# Editing a minibinder against a Streptomyces DUF5753 protein

The target was a DUF5753 domain-containing protein from Streptomyces.

Target sequence: MPEGVPARGNPGRHRLRRTFLHNYENRVIPGILQTTGYAGHVFSCHCPPLDDEEIEGRVQTRLARHALLRRRPAPIVSFVLEQSVLTRPIGGEHVLKEQFHHLLDVARLRHVDIQVMPPTRRTHAALNGPIFLLETPEHEQLAYVEGQDGGSFVSDQARRNHLFTRYSLLRAQAHTPEDSLKLIREIAEAL

Starting binder sequence: MSKEERRQVKEKPVKEWFDIFLDGFEISIAYLVMMGESKEEVRQKQRRLEVLKKDLQEILDGV

Structure prediction before any mutation:
Amino acid sequence: MPEGVPARGNPGRHRLRRTFLHNYENRVIPGILQTTGYAGHVFSCHCPPLDDEEIEGRVQTRLARHALLRRRPAPIVSFVLEQSVLTRPIGGEHVLKEQFHHLLDVARLRHVDIQVMPPTRRTHAALNGPIFLLETPEHEQLAYVEGQDGGSFVSDQARRNHLFTRYSLLRAQAHTPEDSLKLIREIAEAL
Amino acid sequence: MSKEERRQVKEKPVKEWFDIFLDGFEISIAYLVMMGESKEEVRQKQRRLEVLKKDLQEILDGV
Repeated sequence: MPEGVPARGNPGRHRLRRTFLHNYENRVIPGILQTTGYAGHVFSCHCPPLDDEEIEGRVQTRLARHALLRRRPAPIVSFVLEQSVLTRPIGGEHVLKEQFHHLLDVARLRHVDIQVMPPTRRTHAALNGPIFLLETPEHEQLAYVEGQDGGSFVSDQARRNHLFTRYSLLRAQAHTPEDSLKLIREIAEAL
Repeated sequence: MSKEERRQVKEKPVKEWFDIFLDGFEISIAYLVMMGESKEEVRQKQRRLEVLKKDLQEILDGV
């Protein structure tokens, strides 16, 4: 067989040219994954109240963003959603069924993973609120976390590294992407 | 009309992702009222997010 290893490619360099996005959510469906119906309902809960024109404008901004996940070159995107996010009765059965079908559609994209965290595995990796992690092709890392007093960017590199490790633990504790999609499908069918 | 916008989008992929995700966090914070958090606490978190959005915009404009 070919012992002659051809000129080396640099497979690692190809991955370094992609943006990586990681999002943990424990409240609502991540905004970029929201349908217009779901987003409209969440905006209607806003405090202070938004009027109908303000809600419509924010919902239209959501719709315009749906295509970004399909653009090339696409980012590599991982979502970890607490199961409670899926069971919250936002918008009612019709709105939720459409929302869950949209999650199933987006998860067909090879660069998108959607995982569900079961309620019994929140202890060590669970956080007070959502996390967003981004790594640019130039290796710049950005991290946002919610703390007791609200969100913050994490400027310290060691703390950012810790958050990336923590996100890896969340992924390991969550259902696999395949089992997560089965669960989402089951929930949608029960509506 | 869209030609000028196309040129600018070409240069700002990081900004687009931040705008999208920070906007999603605005929604996530707003929903805390329905999860039982006080209106005052929610408004404090909303104000903090607005500050962070401005700080981020200043950093990106400086790049």

All structures and changes in binding described here were predicted by computation for each variant, not measured.

## Step 1: Phe25Tyr, Ser28Asn, Arg43Glu and Gln46Phe

A binder carrying Phe25Tyr, Ser28Asn, Arg43Glu and Gln46Phe ranked worse than the starting design, which remained the parent sequence. In the binder's first helix, Phe25 had rested against target Pro130, Phe132 and Tyr144, and Ser28 had hydrogen-bonded to target Arg27. In the second helix, Gln46 had hydrogen-bonded to the backbone of target Cys47, a residue that Arg43 only grazed. A phenylalanine side chain cannot make that bond, but the variant could not be placed reliably on the target, and no single edit could be blamed.

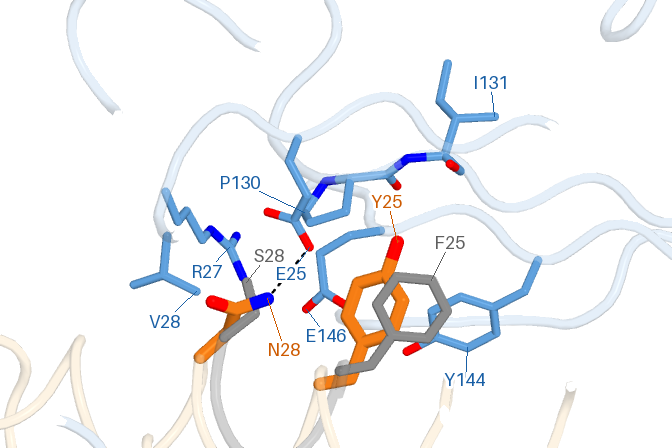
Phe25Tyr and Ser28Asn near target Arg27, Pro130 and Tyr144, with old side chains in gray, new ones in orange and target residues in blue. Throughout, dashed lines are the polar contacts of just the one model drawn; the description keeps to bonds found in a majority of the models.

## Step 2: Ser28Val

On its own, Ser28Val underperformed the parent sequence in silico and was dropped. Its binding geometry was uncertain, but valine lacks the hydroxyl that serine had offered to target Arg27, so a lost hydrogen bond was a plausible cause.

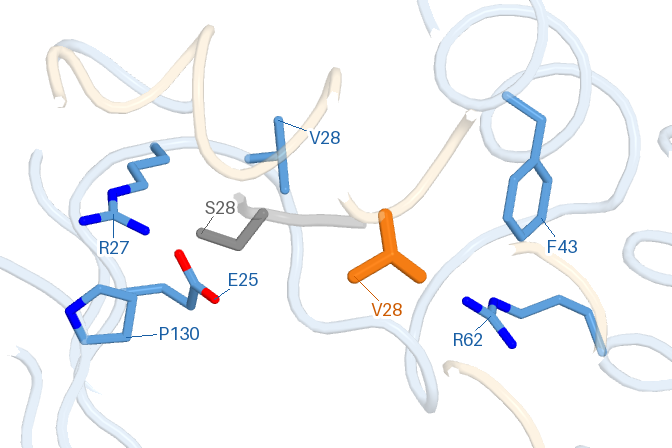
Ser28Val, overlaid on the parent's pose, near target Glu25, Arg27 and Val28.

## Step 3: Ser28Thr

Ser28Thr also ranked worse, so serine stayed. Threonine keeps a hydroxyl but adds a methyl group, branching close to the backbone as valine does. The space beside target Arg27 may have suited only a very small polar side chain, although no dependable structure confirmed this.

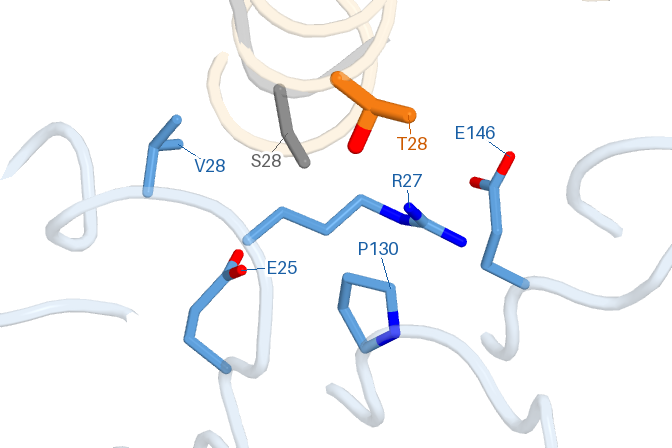
Ser28Thr beside target Arg27, Pro130 and Glu146.

## Step 4: Ala30Asn and Met34Val

Together, Ala30Asn and Met34Val outperformed the parent sequence in silico, and both first-helix edits were carried forward. Binder Ala30 had simply touched target His46, whereas the amide of Asn30 added a hydrogen bond to it. Val34 kept methionine's contact with target Cys45, while binder Leu49 lost contact with target Tyr144. The new hydrogen bond may have contributed, but neither edit was tested alone.

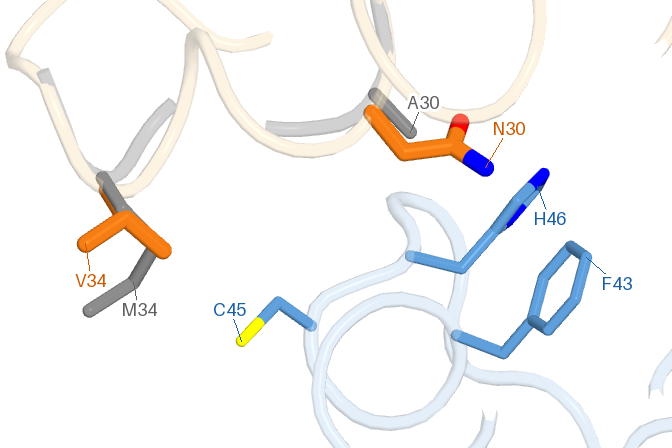
Ala30Asn and Met34Val with target Phe43, Cys45 and His46.

## Step 5: Lys45Trp

The second-helix edit Lys45Trp ranked far worse than the new parent sequence and was set aside. Binder Lys45 had lain against target Asp149 and Gly150, close to the like charge of target Arg27. Removing that repulsion might have been expected to help, yet the variant had no well-defined placement, and the contacts left the decline unexplained.

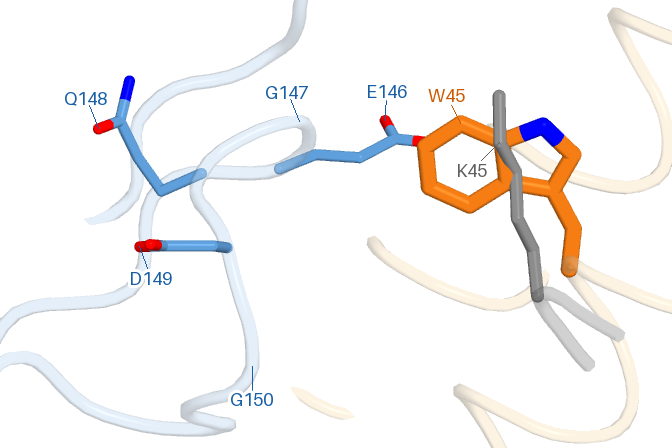
Lys45Trp beside the target stretch from Glu146 to Gly150.

## Step 6: Phe21Arg, Val34Met, Arg48Lys and Leu56Tyr

Combining Phe21Arg, Val34Met, Arg48Lys and Leu56Tyr gave a far worse ranking, and none was kept. Binder Phe21 had nestled against target Asn23, Phe79 and Phe132. Binder Val34 had met target Cys45, Arg48 had lain along target Gly150 and Gly151, and Leu56 had touched target Phe153. Putting a charge among aromatic rings at position 21 could have been costly, but with several edits and no trustworthy pose, this remained an inference.

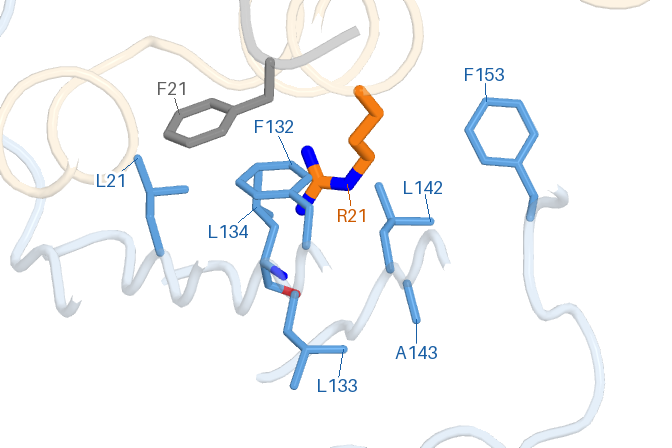
Phe21Arg, superimposed on the parent's pose, near target Leu21, Phe132 and Leu142.

## Step 7: Pro13Ile

With Pro13Ile, the binder underperformed by a wide margin in silico, leaving the parent sequence unchanged. Pro13, in the first helix, had made no consistent contact with the target, and the variant's orientation was unresolved. No lost contact at this position accounted for the result.

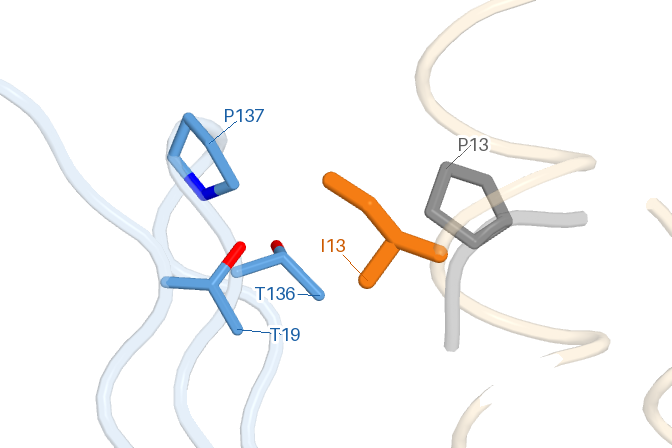
Pro13Ile near target Thr19, Thr136 and Pro137.

## Step 8: Asn30Ile

Asn30Ile ranked far worse and was discarded. Binder Asn30 had both touched and hydrogen-bonded to target His46, and isoleucine's branched hydrocarbon cannot supply such a bond. No reliable complex emerged, but the result suggested that a compact polar group suited this site.

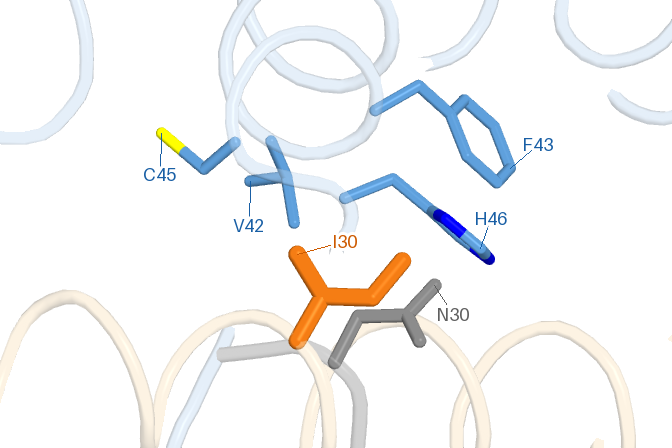
Asn30Ile among target Val42, Phe43, Cys45 and His46.

## Step 9: Asp23Ile, Phe25Ile, Ile29Thr and Tyr31Phe

The first-helix edits Asp23Ile, Phe25Ile, Ile29Thr and Tyr31Phe underperformed in silico and were not retained. Binder Asp23 had formed salt bridges with target Arg62 and Arg65, which isoleucine cannot replace. Phe25 had leaned on target Pro130, Phe132 and Tyr144, and Tyr31 on target Val28, Arg88 and Ile90, while Ile29 only brushed the surface. Lost charge pairing was one possible cause, though the edits were not separated and the variant's position was uncertain.

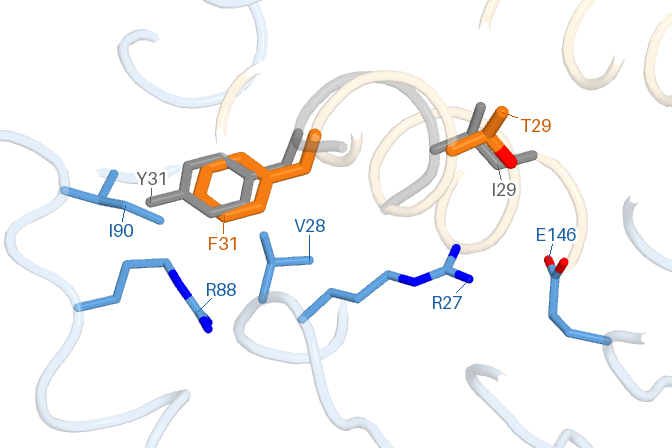
Tyr31Phe and Ile29Thr with target Arg27, Val28, Arg88, Ile90 and Glu146.

## Step 10: Pro13Ile, Phe21Val, Phe25His and Lys45Trp

The variant with Pro13Ile, Phe21Val, Phe25His and Lys45Trp ranked far better and became the parent sequence. The binder shifted on the target. Its Ile13 reached target Thr19, and the smaller Val21 kept target Phe132 while exchanging Asn23 and Phe79 for Tyr144 and Phe153. His25, whose ring has nitrogens that phenylalanine lacks, hydrogen-bonded to target Tyr144 and the Gly151 backbone.

Binder Trp45 removed the positive charge near target Arg27, spread over target Glu146, Asp149 and Gly150, and hydrogen-bonded to the Gln148 backbone. Elsewhere, binder Trp17 left target Leu68 and Pro75 for Phe132.

Pro13Ile and Lys45Trp had each ranked far worse alone, so their effects depended on the accompanying edits. The shifted pose may have accommodated them, but the gain could be credited only to the whole set.

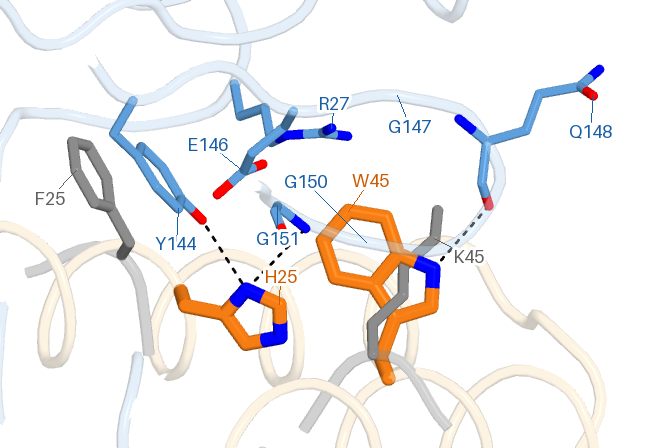
Lys45Trp and Phe25His near target Tyr144, Glu146, Gln148, Gly150 and Gly151.

## Step 11: Trp17Phe

Trp17Phe left the ranking about the same, and tryptophan was retained. Both rings reached from the first helix to target Leu21, Phe132, Leu133, Leu134 and Leu142, but phenylalanine fell short of Ala143, Tyr144 and Phe153. Covering the core of this hydrophobic patch may have been enough, or new contacts from binder Lys10 and Ile13 may have compensated.

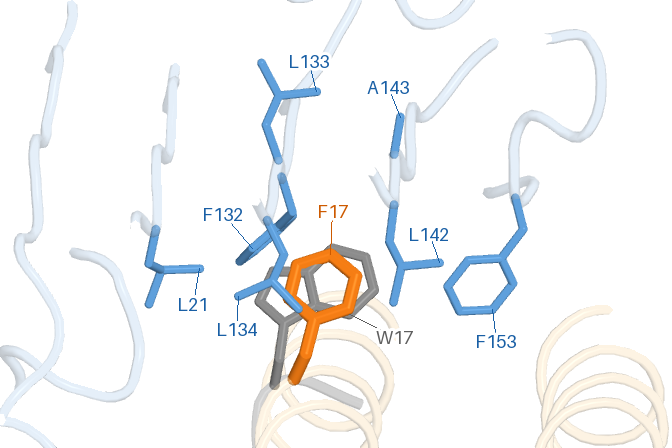
Trp17Phe among target Leu21, Phe132, Leu134 and Leu142.

## Step 12: Gln44Arg

Gln44Arg, in the second helix, outperformed the parent sequence in silico and was adopted. Binder Gln44 had hydrogen-bonded to target Asp149, whereas Arg44 scarcely reached it, and binder Trp45 lost its backbone hydrogen bond. Farther away, binder Lys10 gained contact with target Glu140, and Ile13 with target Leu134 and Pro137. Longer-range attraction to Asp149 was conceivable, but the local contacts did not explain the improvement.

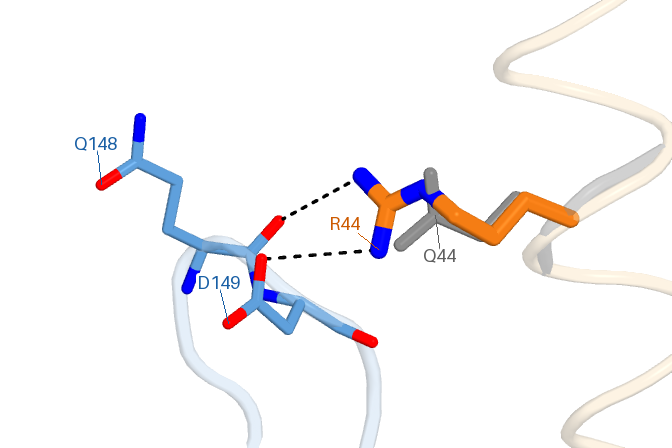
Gln44Arg beside target Gln148 and Asp149.

## Step 13: Asp23Ser and Val63Ala

Pairing Asp23Ser with Val63Ala made the design rank far worse, so both were rejected. Binder Ser23 offered a hydrogen bond to target Arg62 in place of aspartate's salt bridges with Arg62 and Arg65. At the binder's C-terminus, the shorter Ala63 lost valine's contacts with target Glu140 and Leu142. Either loss could have mattered, as could the disappearance of the packing gained in step 12.

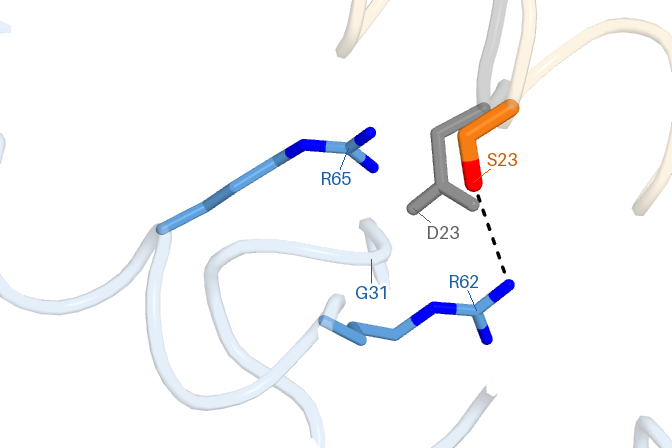
Asp23Ser with target Gly31, Arg62 and Arg65.

## Step 14: Asp23Tyr and Asn30Phe

Asp23Tyr and Asn30Phe heavily underperformed in silico, and the parent sequence stood. Binder Tyr23 lay against target Gly31, Arg62 and Arg65 but formed no salt bridges. Binder Asn30 had by now settled against target Val42, and Phe30 extended this contact to Val28, Cys45 and Ile90, while binder Val34 lost Cys45. The added bulk apparently did not make up for the lost interactions, though each edit's share was unknown.

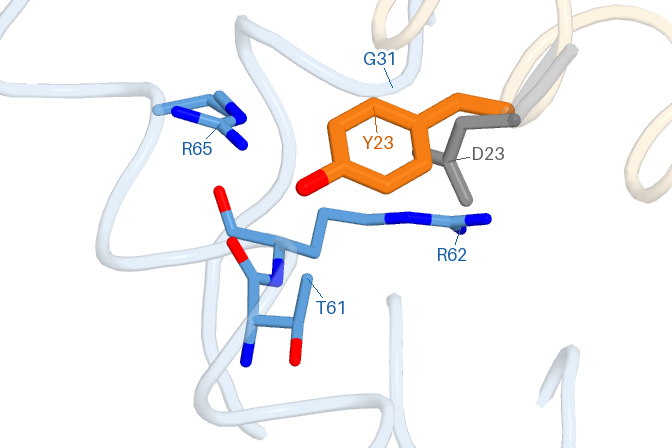
Asp23Tyr near target Gly31, Thr61, Arg62 and Arg65.

## Step 15: Asp19Gly and Asp55Lys

After Asp19Gly and Asp55Lys, the binder ranked far worse, and neither edit was kept. Binder Asp19 had only skimmed target Arg65, and Asp55 had rested on target Phe153. Glycine may have loosened the first helix, and lysine reversed a charge on the second, but without a credible pose the cause stayed open.

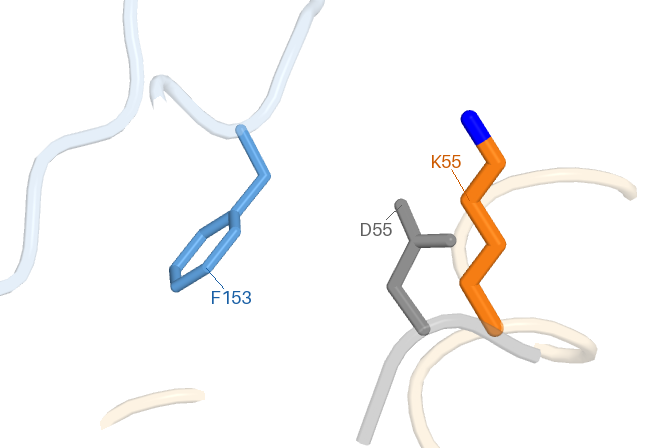
Asp55Lys beside target Phe153.

## What the predictions favored

The best design came from step 12 and ranked far better than the start, with a confidently predicted interface. It carried Pro13Ile, Phe21Val, Phe25His, Ala30Asn, Met34Val, Gln44Arg and Lys45Trp.

Final binder sequence: MSKEERRQVKEKIVKEWFDIVLDGHEISINYLVVMGESKEEVRRWQRRLEVLKKDLQEILDGV

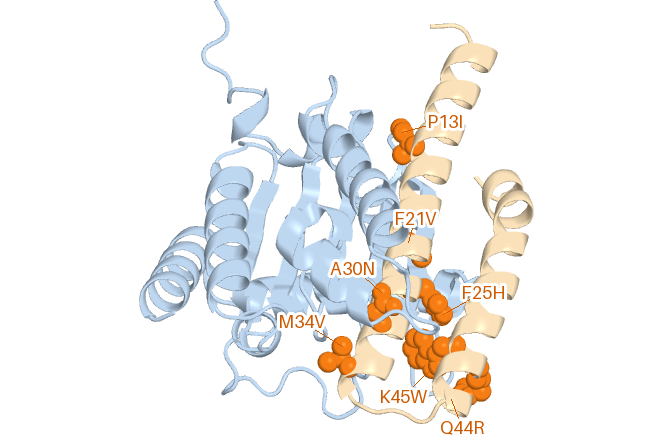
The final complex, with the target in pale blue, the binder in pale orange and side chains that differ from the start as orange spheres.

The predictions favored hydrophobic cover for the target strands around Phe132, Leu142 and Phe153. An aromatic ring at binder position 17, either tryptophan or phenylalanine, supplied it along with Val21, Leu52 and Ile59. Binder His25 and Trp45 engaged the target segment from Tyr144 to Gly150, and were favored as a set with Ile13 and Val21.

Around this patch, the preferred binder met target arginines with complementary groups: Asp23 with Arg62 and Arg65, a small Ser28 with Arg27, and the unedited Glu16 and Glu26 with Arg71 and Arg58. Asparagine was preferred at binder position 30 and arginine at 44.

The rankings argued against larger side chains at binder position 28, bulky hydrophobic ones at 30, and introducing Ile13 or Trp45 alone. Every variant that removed the negative charge at position 23 also underperformed, although each carried other edits too.